# Substitutions in a minibinder against a PUA domain-containing protein

The target is a PUA domain-containing protein.

Target sequence: MGNRKLDLQKIRAIANYQFEHDVGGILFPDSVEVTYSKRTGRIRHIYYEGKLLATLRPRDGLFSLTVYGAKRLRMRLKPLRYRVVVEQGVEDFIRRGRSVFARHVVGVDVEIRPGNEVLVTSGEDALLAVGKAVLSGREMLAFKRGVAVKVRRGIGGEGV

Starting binder sequence: SREFKKIKKELRKEFKKLLKAYYEFREGKLSDEEYEKRALKVYLKYSKKFKEAGVSKEAKDILYILLLFVNGFAGFSDKEIEKKIEKLEKLLEE

Co-folded model of the target and the binder:
Amino acid sequence: MGNRKLDLQKIRAIANYQFEHDVGGILFPDSVEVTYSKRTGRIRHIYYEGKLLATLRPRDGLFSLTVYGAKRLRMRLKPLRYRVVVEQGVEDFIRRGRSVFARHVVGVDVEIRPGNEVLVTSGEDALLAVGKAVLSGREMLAFKRGVAVKVRRGIGGEGV
Amino acid sequence: SREFKKIKKELRKEFKKLLKAYYEFREGKLSDEEYEKRALKVYLKYSKKFKEAGVSKEAKDILYILLLFVNGFAGFSDKEIEKKIEKLEKLLEE
């Protein structure tokens, strides 16, 4: 139905915009499978090797990543690009999908803006979760109260 | 910067063409595929130009709206689309 070459260029362009140039080709290899929204006919889900990598959000036209997609993105992005680093004491809670509070942030990409898709990591850069920044990177370091990242999925979560 | 302003001036002309193509697409006068090819060409050209001139918050704001054009503003209401168009016009006039 869609033009495969055009679709691949489009999703790679979006990823390059959202994260970093040249990320799109690594995140979305030539063999990815794209599915479409029944209602709009636009790209909705992107799969690689039968696993969901990303969903194209209709509300803002940017990607939400699965844990699988986040793992692939992490391999390309040098620390601390798009990282929120948490203290060891909360790592298990984050793996289970609990949101990150500002007081638990011990390192961060200061260029993160609210609404960005972010990688929540350990001090050793192990992926713990993927989610959406509530605070900017600078606010996460400055604030001692409130939610810093609304976690969508922890690596220990199986349910979504 | 001086280079950034030159790029915005050039893009202003291209945006008028893109906006015309967008309305033709909405009216059924231009196919989805042909419209998407044109919109993506504009995005990729100016993404490269802004990257070479130094990426800024303003450049990212402009590029984001161009990406919304690439997706045909799928999922946006007509009111939201009009606001995005007005914002881009404002960014390009500054």

All structures and binding effects described here are computed predictions, not measurements.

## 1. E33R, L63W, Y64D, G75F

The starting binder is the first baseline. Its Glu33 hydrogen-bonds to target Asn3, Leu63 rests on target Tyr17, and Gly75 grazes target Pro58. Binder Tyr64 lies against target Tyr17, Asp60 and Leu62, hydrogen-bonding to the Asp60 backbone.

The variant is expected to be a much weaker binder. Phe75 reaches target Arg39, Thr40, Pro58 and Arg59, but Asp64 only hydrogen-bonds to target Tyr17. Losing the ring and placing an acid near target Asp60 may outweigh the gains.

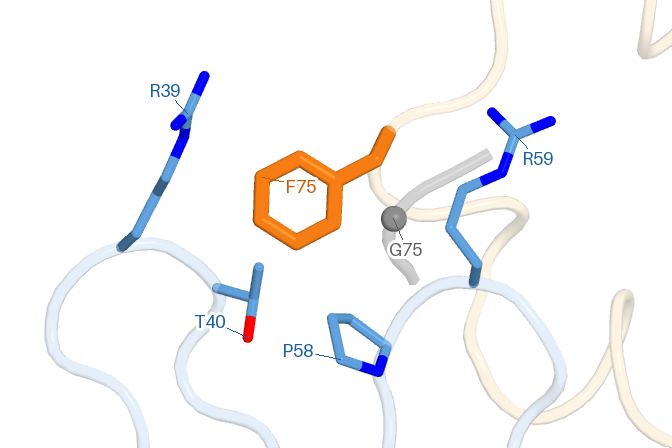
G75F beside target Arg39, Thr40, Pro58 and Arg59, with the old side chain gray, the new one orange and target residues blue. Each close-up shows one of several predicted models, with close polar atoms joined by dashes; the text goes by what most predictions agree on, which may be fewer bonds.

## 2. E33R, E36F, L44F, L67E

Binder Glu33 contacts target Asn3, and Glu36 forms salt bridges with target Lys10 and Arg42. Leu44 skims target Ala13, while Leu67 covers target Ile14 and Tyr17.

These substitutions are predicted to impair binding severely, and no reliable complex emerges. One plausible cause is Glu67, since burying a charge against nonpolar side chains is costly.

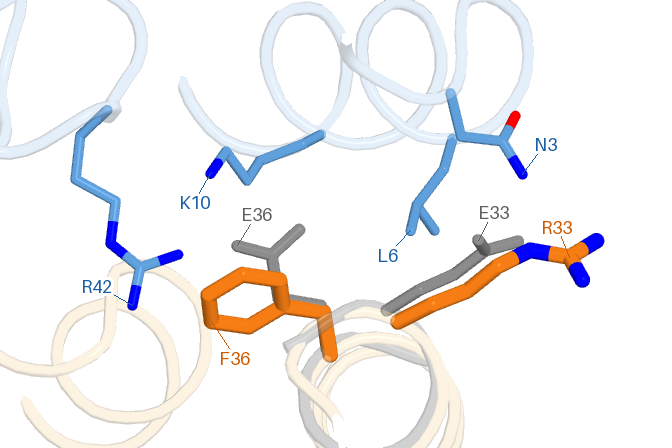
E36F and E33R laid onto the baseline pose, with target Asn3, Leu6, Lys10 and Arg42.

## 3. E36Q, Y43M, Y64I, V70E

Binder Glu36 pairs with target Lys10 and Arg42, and Val70 leans on the same lysine. Tyr43 meets target Ala13, and Tyr64 spans target Tyr17, Asp60 and Leu62.

A much weaker binder is expected. Its placement is uncertain, so contacts cannot explain the loss, although removing two aromatic rings may spoil the fit.

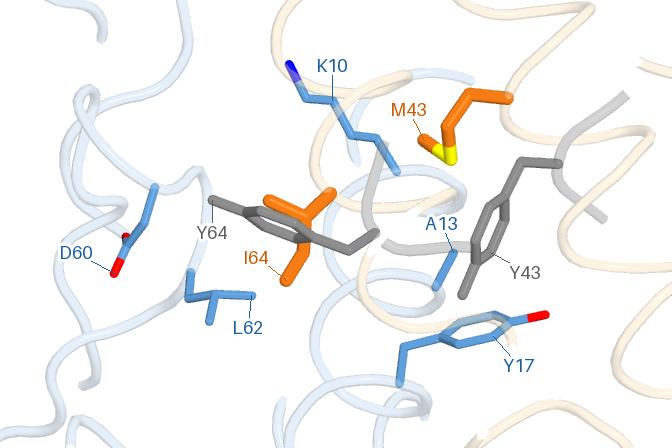
Y64I and Y43M with target Lys10, Ala13, Tyr17, Asp60 and Leu62.

## 4. E36D, Y64M, F76I

Binder Glu36 bridges target Lys10 and Arg42, Tyr64 covers target Tyr17, Asp60 and Leu62, and loop residue Phe76 rests on target Arg59.

Predicted binding is essentially unchanged, and the baseline stays. Asp36 preserves both salt bridges, and Ile76 touches target Pro58 and Arg59. Met64 still reaches target Tyr17 and Leu62, suggesting that this packing matters more than the lost hydrogen bond.

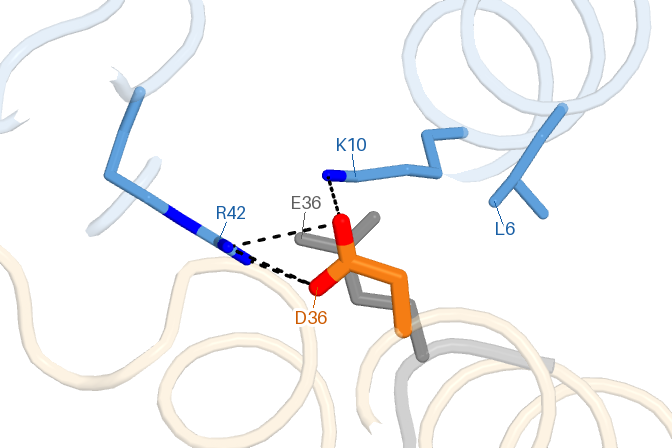
E36D with target Leu6, Lys10 and Arg42.

## 5. K37E, Y43F, L63M

Binder Lys37, Tyr43 and Leu63 sit against target Leu6, Ala13 and Tyr17, respectively.

The combination is predicted to impair binding greatly. Glu37 only brushes target Leu6, while Phe43 joins Met63 on target Tyr17. The binder's unchanged Tyr64 loses its packing against target Tyr17 and Leu62, so the harm may be indirect.

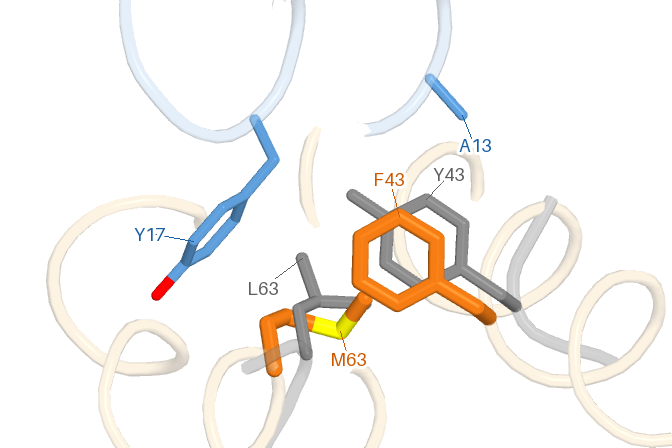
Y43F and L63M with target Ala13 and Tyr17.

## 6. L44F, V70A, A74S

Binder Leu44 lightly touches target Ala13, Val70 lies along target Lys10, and Ala74 meets target Arg42.

This variant is expected to be a weaker binder. Phe44 settles onto target Ala13 and Ser74 keeps the arginine contact, but Ala70 hardly reaches the lysine. Binder Lys51 also leaves target His21, and Lys60 loses a backbone hydrogen bond to target Tyr17, suggesting a generally looser fit.

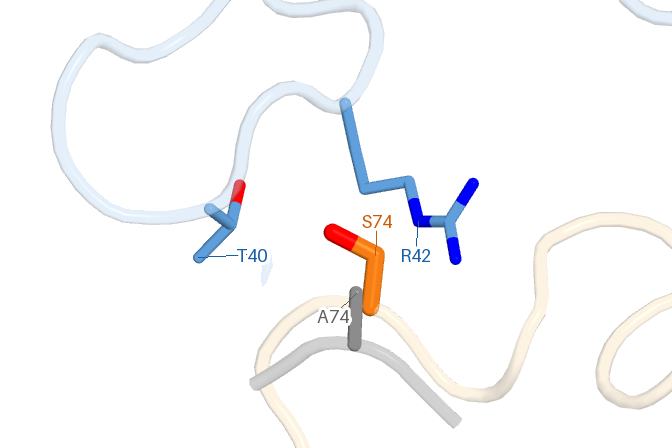
A74S with target Thr40 and Arg42.

## 7. E36Q, K57R, K60Y

Binder Glu36 pairs with target Lys10 and Arg42 but lies near the like-charged target Asp7. Lys57 similarly faces target Arg113, while Lys60 packs against and hydrogen-bonds to target Tyr17.

Together these substitutions are predicted to improve binding, and the variant becomes the baseline. Gln36 lies against target Leu6 and Lys10, hydrogen-bonding to the latter, while binder Asp32 takes over the salt bridge to target Arg42. Tyr60 rests on target Tyr17, and Arg57 remains near a positive charge. Reduced acid repulsion and aromatic packing may both contribute.

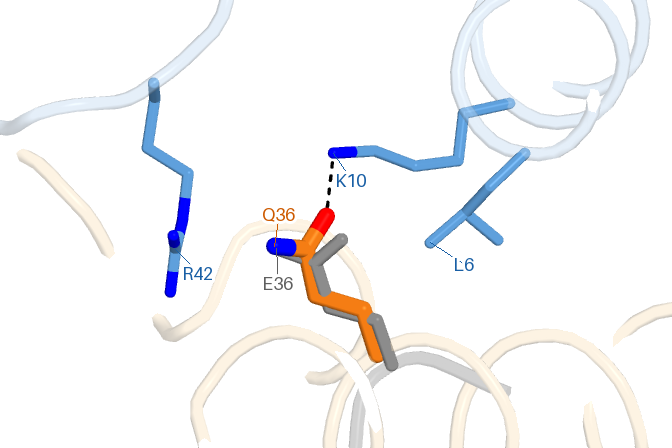
E36Q with target Leu6, Lys10 and Arg42.

## 8. D32R, K51E, L67F, V70A

Binder Asp32 pairs with target Arg42, and Lys51 touches target His21. Leu67 fits against target Ile14 and Tyr17, and Val70 against target Lys10.

The expected result is a far weaker binder, with no dependable pose. Arg32 could repel target Arg42, and Phe67 may be too bulky, but neither effect is isolated.

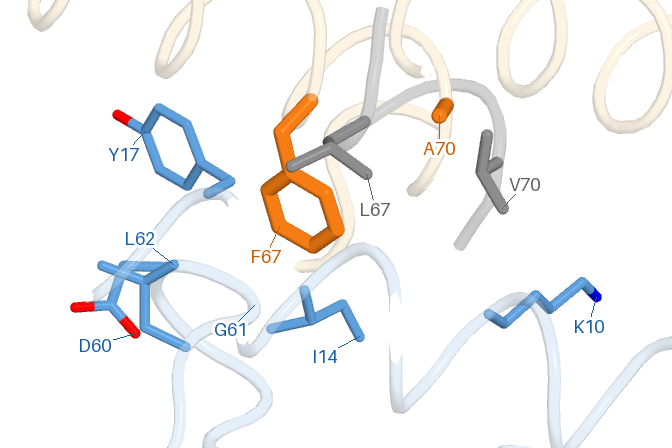
L67F and V70A with target Lys10, Ile14, Tyr17, Asp60, Gly61 and Leu62.

## 9. E33A, R57Q, L63F, V70K

Binder Glu33, Leu63 and Val70 contact target Asn3, Tyr17 and Lys10, respectively, and Arg57 sits near target Arg113.

This set is predicted to impair binding sharply, leaving the binder's position unresolved. Lys70 is one suspect, because it would put a positive charge beside target Lys10.

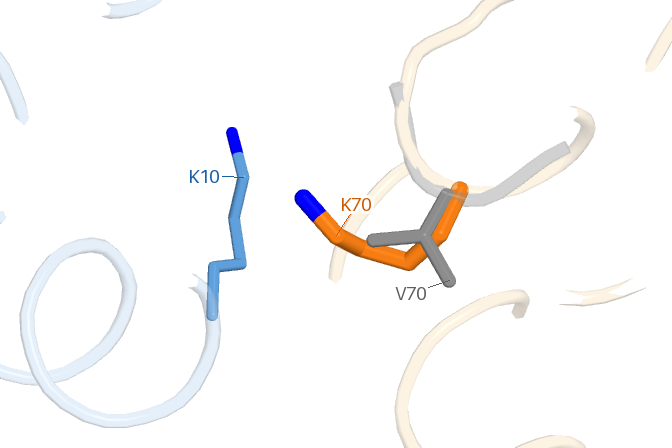
V70K laid onto the baseline pose, with target Lys10.

## 10. D32Y, E33G, K51F

Binder Asp32 forms a salt bridge with target Arg42, Glu33 hydrogen-bonds to target Asn3, and Lys51 rests on target His21.

A weaker binder is expected. Phe51 retains the histidine contact, and Tyr32 lies on target Arg42 and hydrogen-bonds to target Lys10. However, the salt bridge disappears and binder Gln36 releases that lysine, probably a poor exchange. Gly33 may also destabilize its helix.

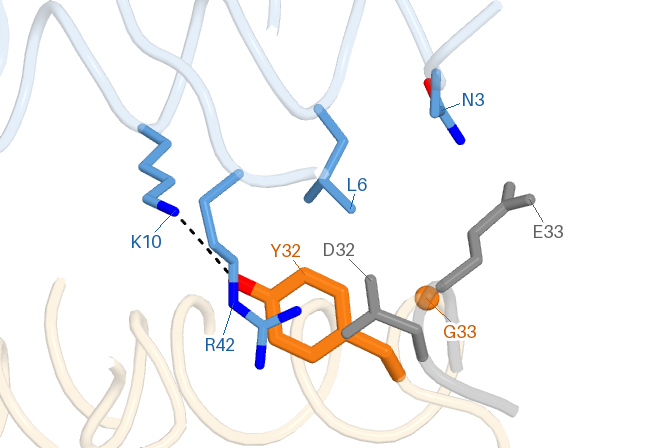
D32Y and E33G with target Asn3, Leu6, Lys10 and Arg42.

## 11. F25K, E33M, Y43F, G75K

Binder Phe25 grazes target Arg42, and Gly75 skims target Pro58 and Arg59. Glu33 bonds to target Asn3, while Tyr43 meets target Ala13.

The substitutions are predicted to impair binding substantially. Lys25 brings like charge near target Arg42, Met33 makes only faint contacts, and Lys75 engages target Pro58 and Arg59. As in variant 5, Phe43 reaches target Tyr17 while Tyr64 loses target Leu62, hinting that Y43F disturbs neighboring packing.

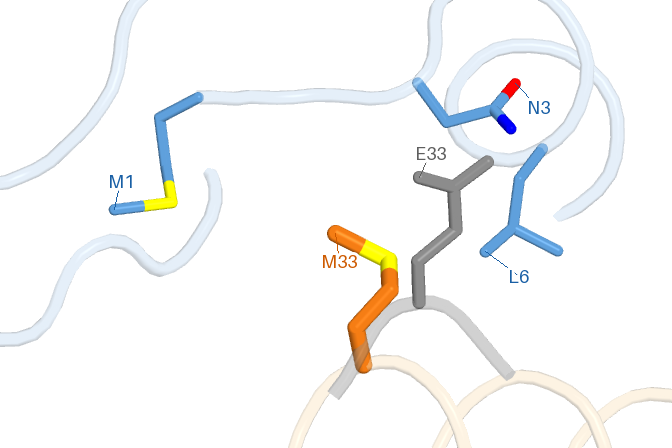
E33M with target Met1, Asn3 and Leu6.

## 12. E33N, R57Y, N71Q, F76E

Binder Glu33 bonds to target Asn3, and Arg57 neighbors target Arg113. Asn71 contacts target Arg42, while Phe76 lies on target Arg59 and Asp60.

Binding is predicted to stay about level, so the baseline is retained. The longer Gln71 reaches target Ile14 and hydrogen-bonds to the backbone of target Gly61, whereas Asn33, Tyr57 and Glu76 make only marginal contacts. Gains and losses may cancel.

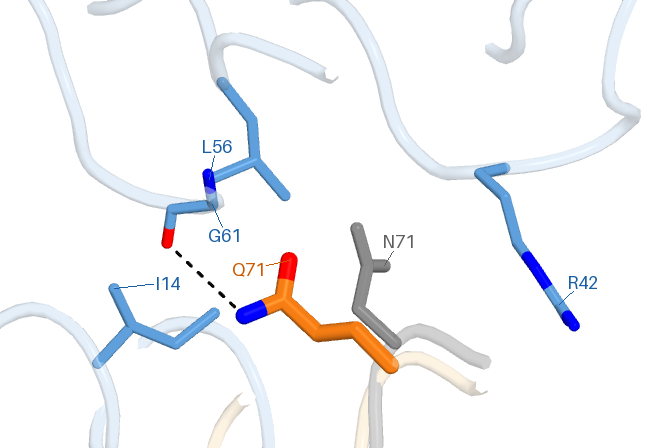
N71Q with target Ile14, Arg42, Leu56 and Gly61.

## 13. E33V, K51R, Y64H, E80K

Binder Glu33 bonds to target Asn3, Lys51 touches target His21, and Glu80 has no steady partner. Tyr64 contacts target Tyr17, Leu62 and the Asp60 backbone.

The variant is expected to be a stronger binder and becomes the baseline. Arg51 adds a hydrogen bond to target His21, and His64 preserves the tyrosine's contacts. Binder Tyr60 now also packs against target Arg113, which is no longer close to binder Arg57. These changes plausibly explain the gain, since Val33 and Lys80 scarcely touch the target.

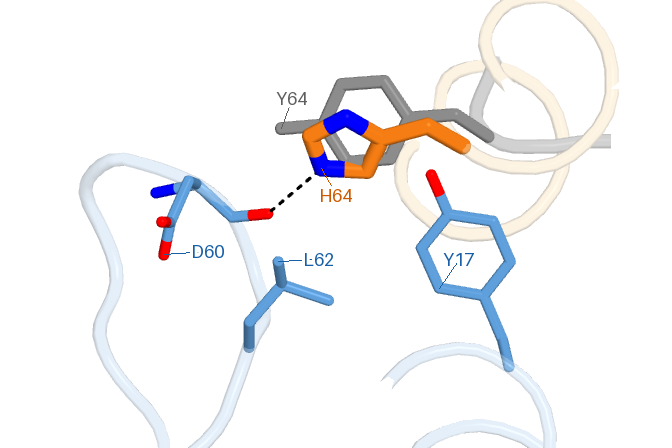
Y64H with target Tyr17, Asp60 and Leu62.

## 14. R51Y, Y60A, H64N

Binder Arg51 hydrogen-bonds to target His21, and Tyr60 spans target Tyr17 and Arg113. His64 engages target Tyr17, Leu62 and the Asp60 backbone.

These changes are predicted to impair binding heavily. Tyr51 keeps its packing without the hydrogen bond, Ala60 keeps only a backbone bond, and Asn64 touches only target Tyr17. Removing two rings around that tyrosine probably costs considerable contact surface.

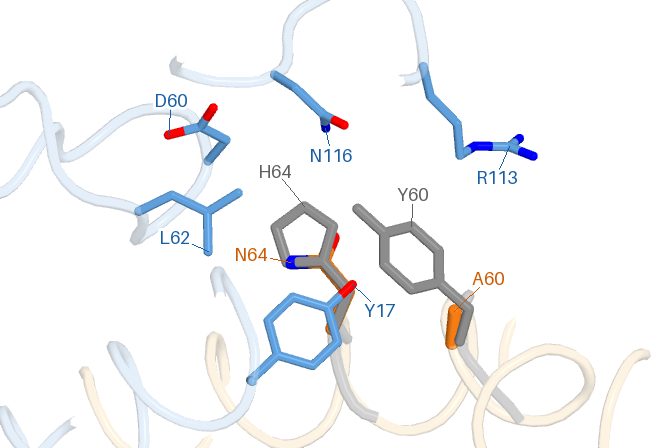
H64N and Y60A with target Tyr17, Asp60, Leu62, Arg113 and Asn116.

## 15. Q36E, R51K, H64E

Binder Gln36 contacts target Leu6 and Lys10, Arg51 bonds to target His21, and His64 sits among target Tyr17, Asp60 and Leu62.

A much weaker binder is expected, and it cannot be placed reliably. Because Glu36 and Lys51 are tolerated in the starting design, suspicion falls on Glu64, another acid near target Asp60.

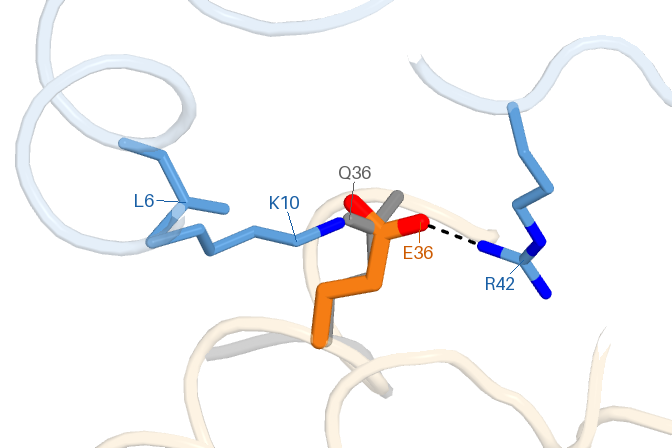
Q36E with target Leu6, Lys10 and Arg42.

## What the target wants from a binder

The best design is variant 13, carrying E33V, E36Q, K51R, K57R, K60Y, Y64H and E80K. It is expected to be a much stronger binder than the start. Its interface is confidently modelled and includes a salt bridge between binder Arg57 and target Glu111.

Final binder sequence: SREFKKIKKELRKEFKKLLKAYYEFREGKLSDVEYQKRALKVYLKYSKKFREAGVSREAYDILHILLLFVNGFAGFSDKKIEKKIEKLEKLLEE

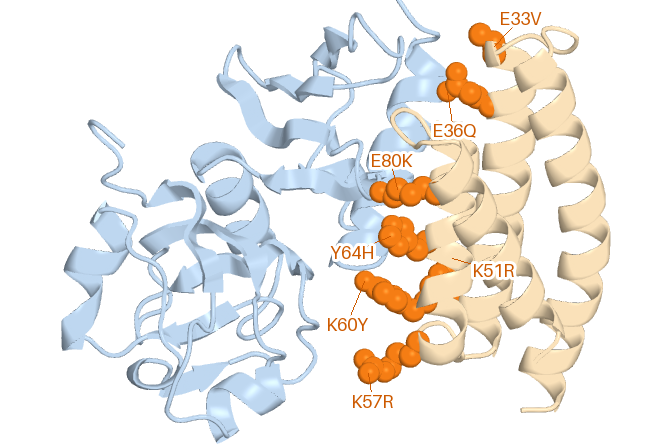
The final complex, with the target pale blue, the binder pale orange and side chains that differ from the start as orange spheres.

Because substitutions come in groups, individual preferences are inferences. The predictions favor surrounding target Tyr17 with the binder's third helix: tyrosine at 60, leucines at 63 and 67, and a side chain at 64 that also reaches target Leu62, such as histidine, tyrosine or methionine. Near target Lys10 and Arg42, they favor binder Val70, a neutral hydrogen-bonding Gln36 and an acidic Asp32. Binder Arg51 offers a hydrogen bond to target His21, while positions 33 and 76 appear more tolerant.

The predictions disfavor variants with acids at binder positions 64 or 67, alanine or a charge at 70, alanine at 60, phenylalanine at 43, or added positive charge facing target Arg42.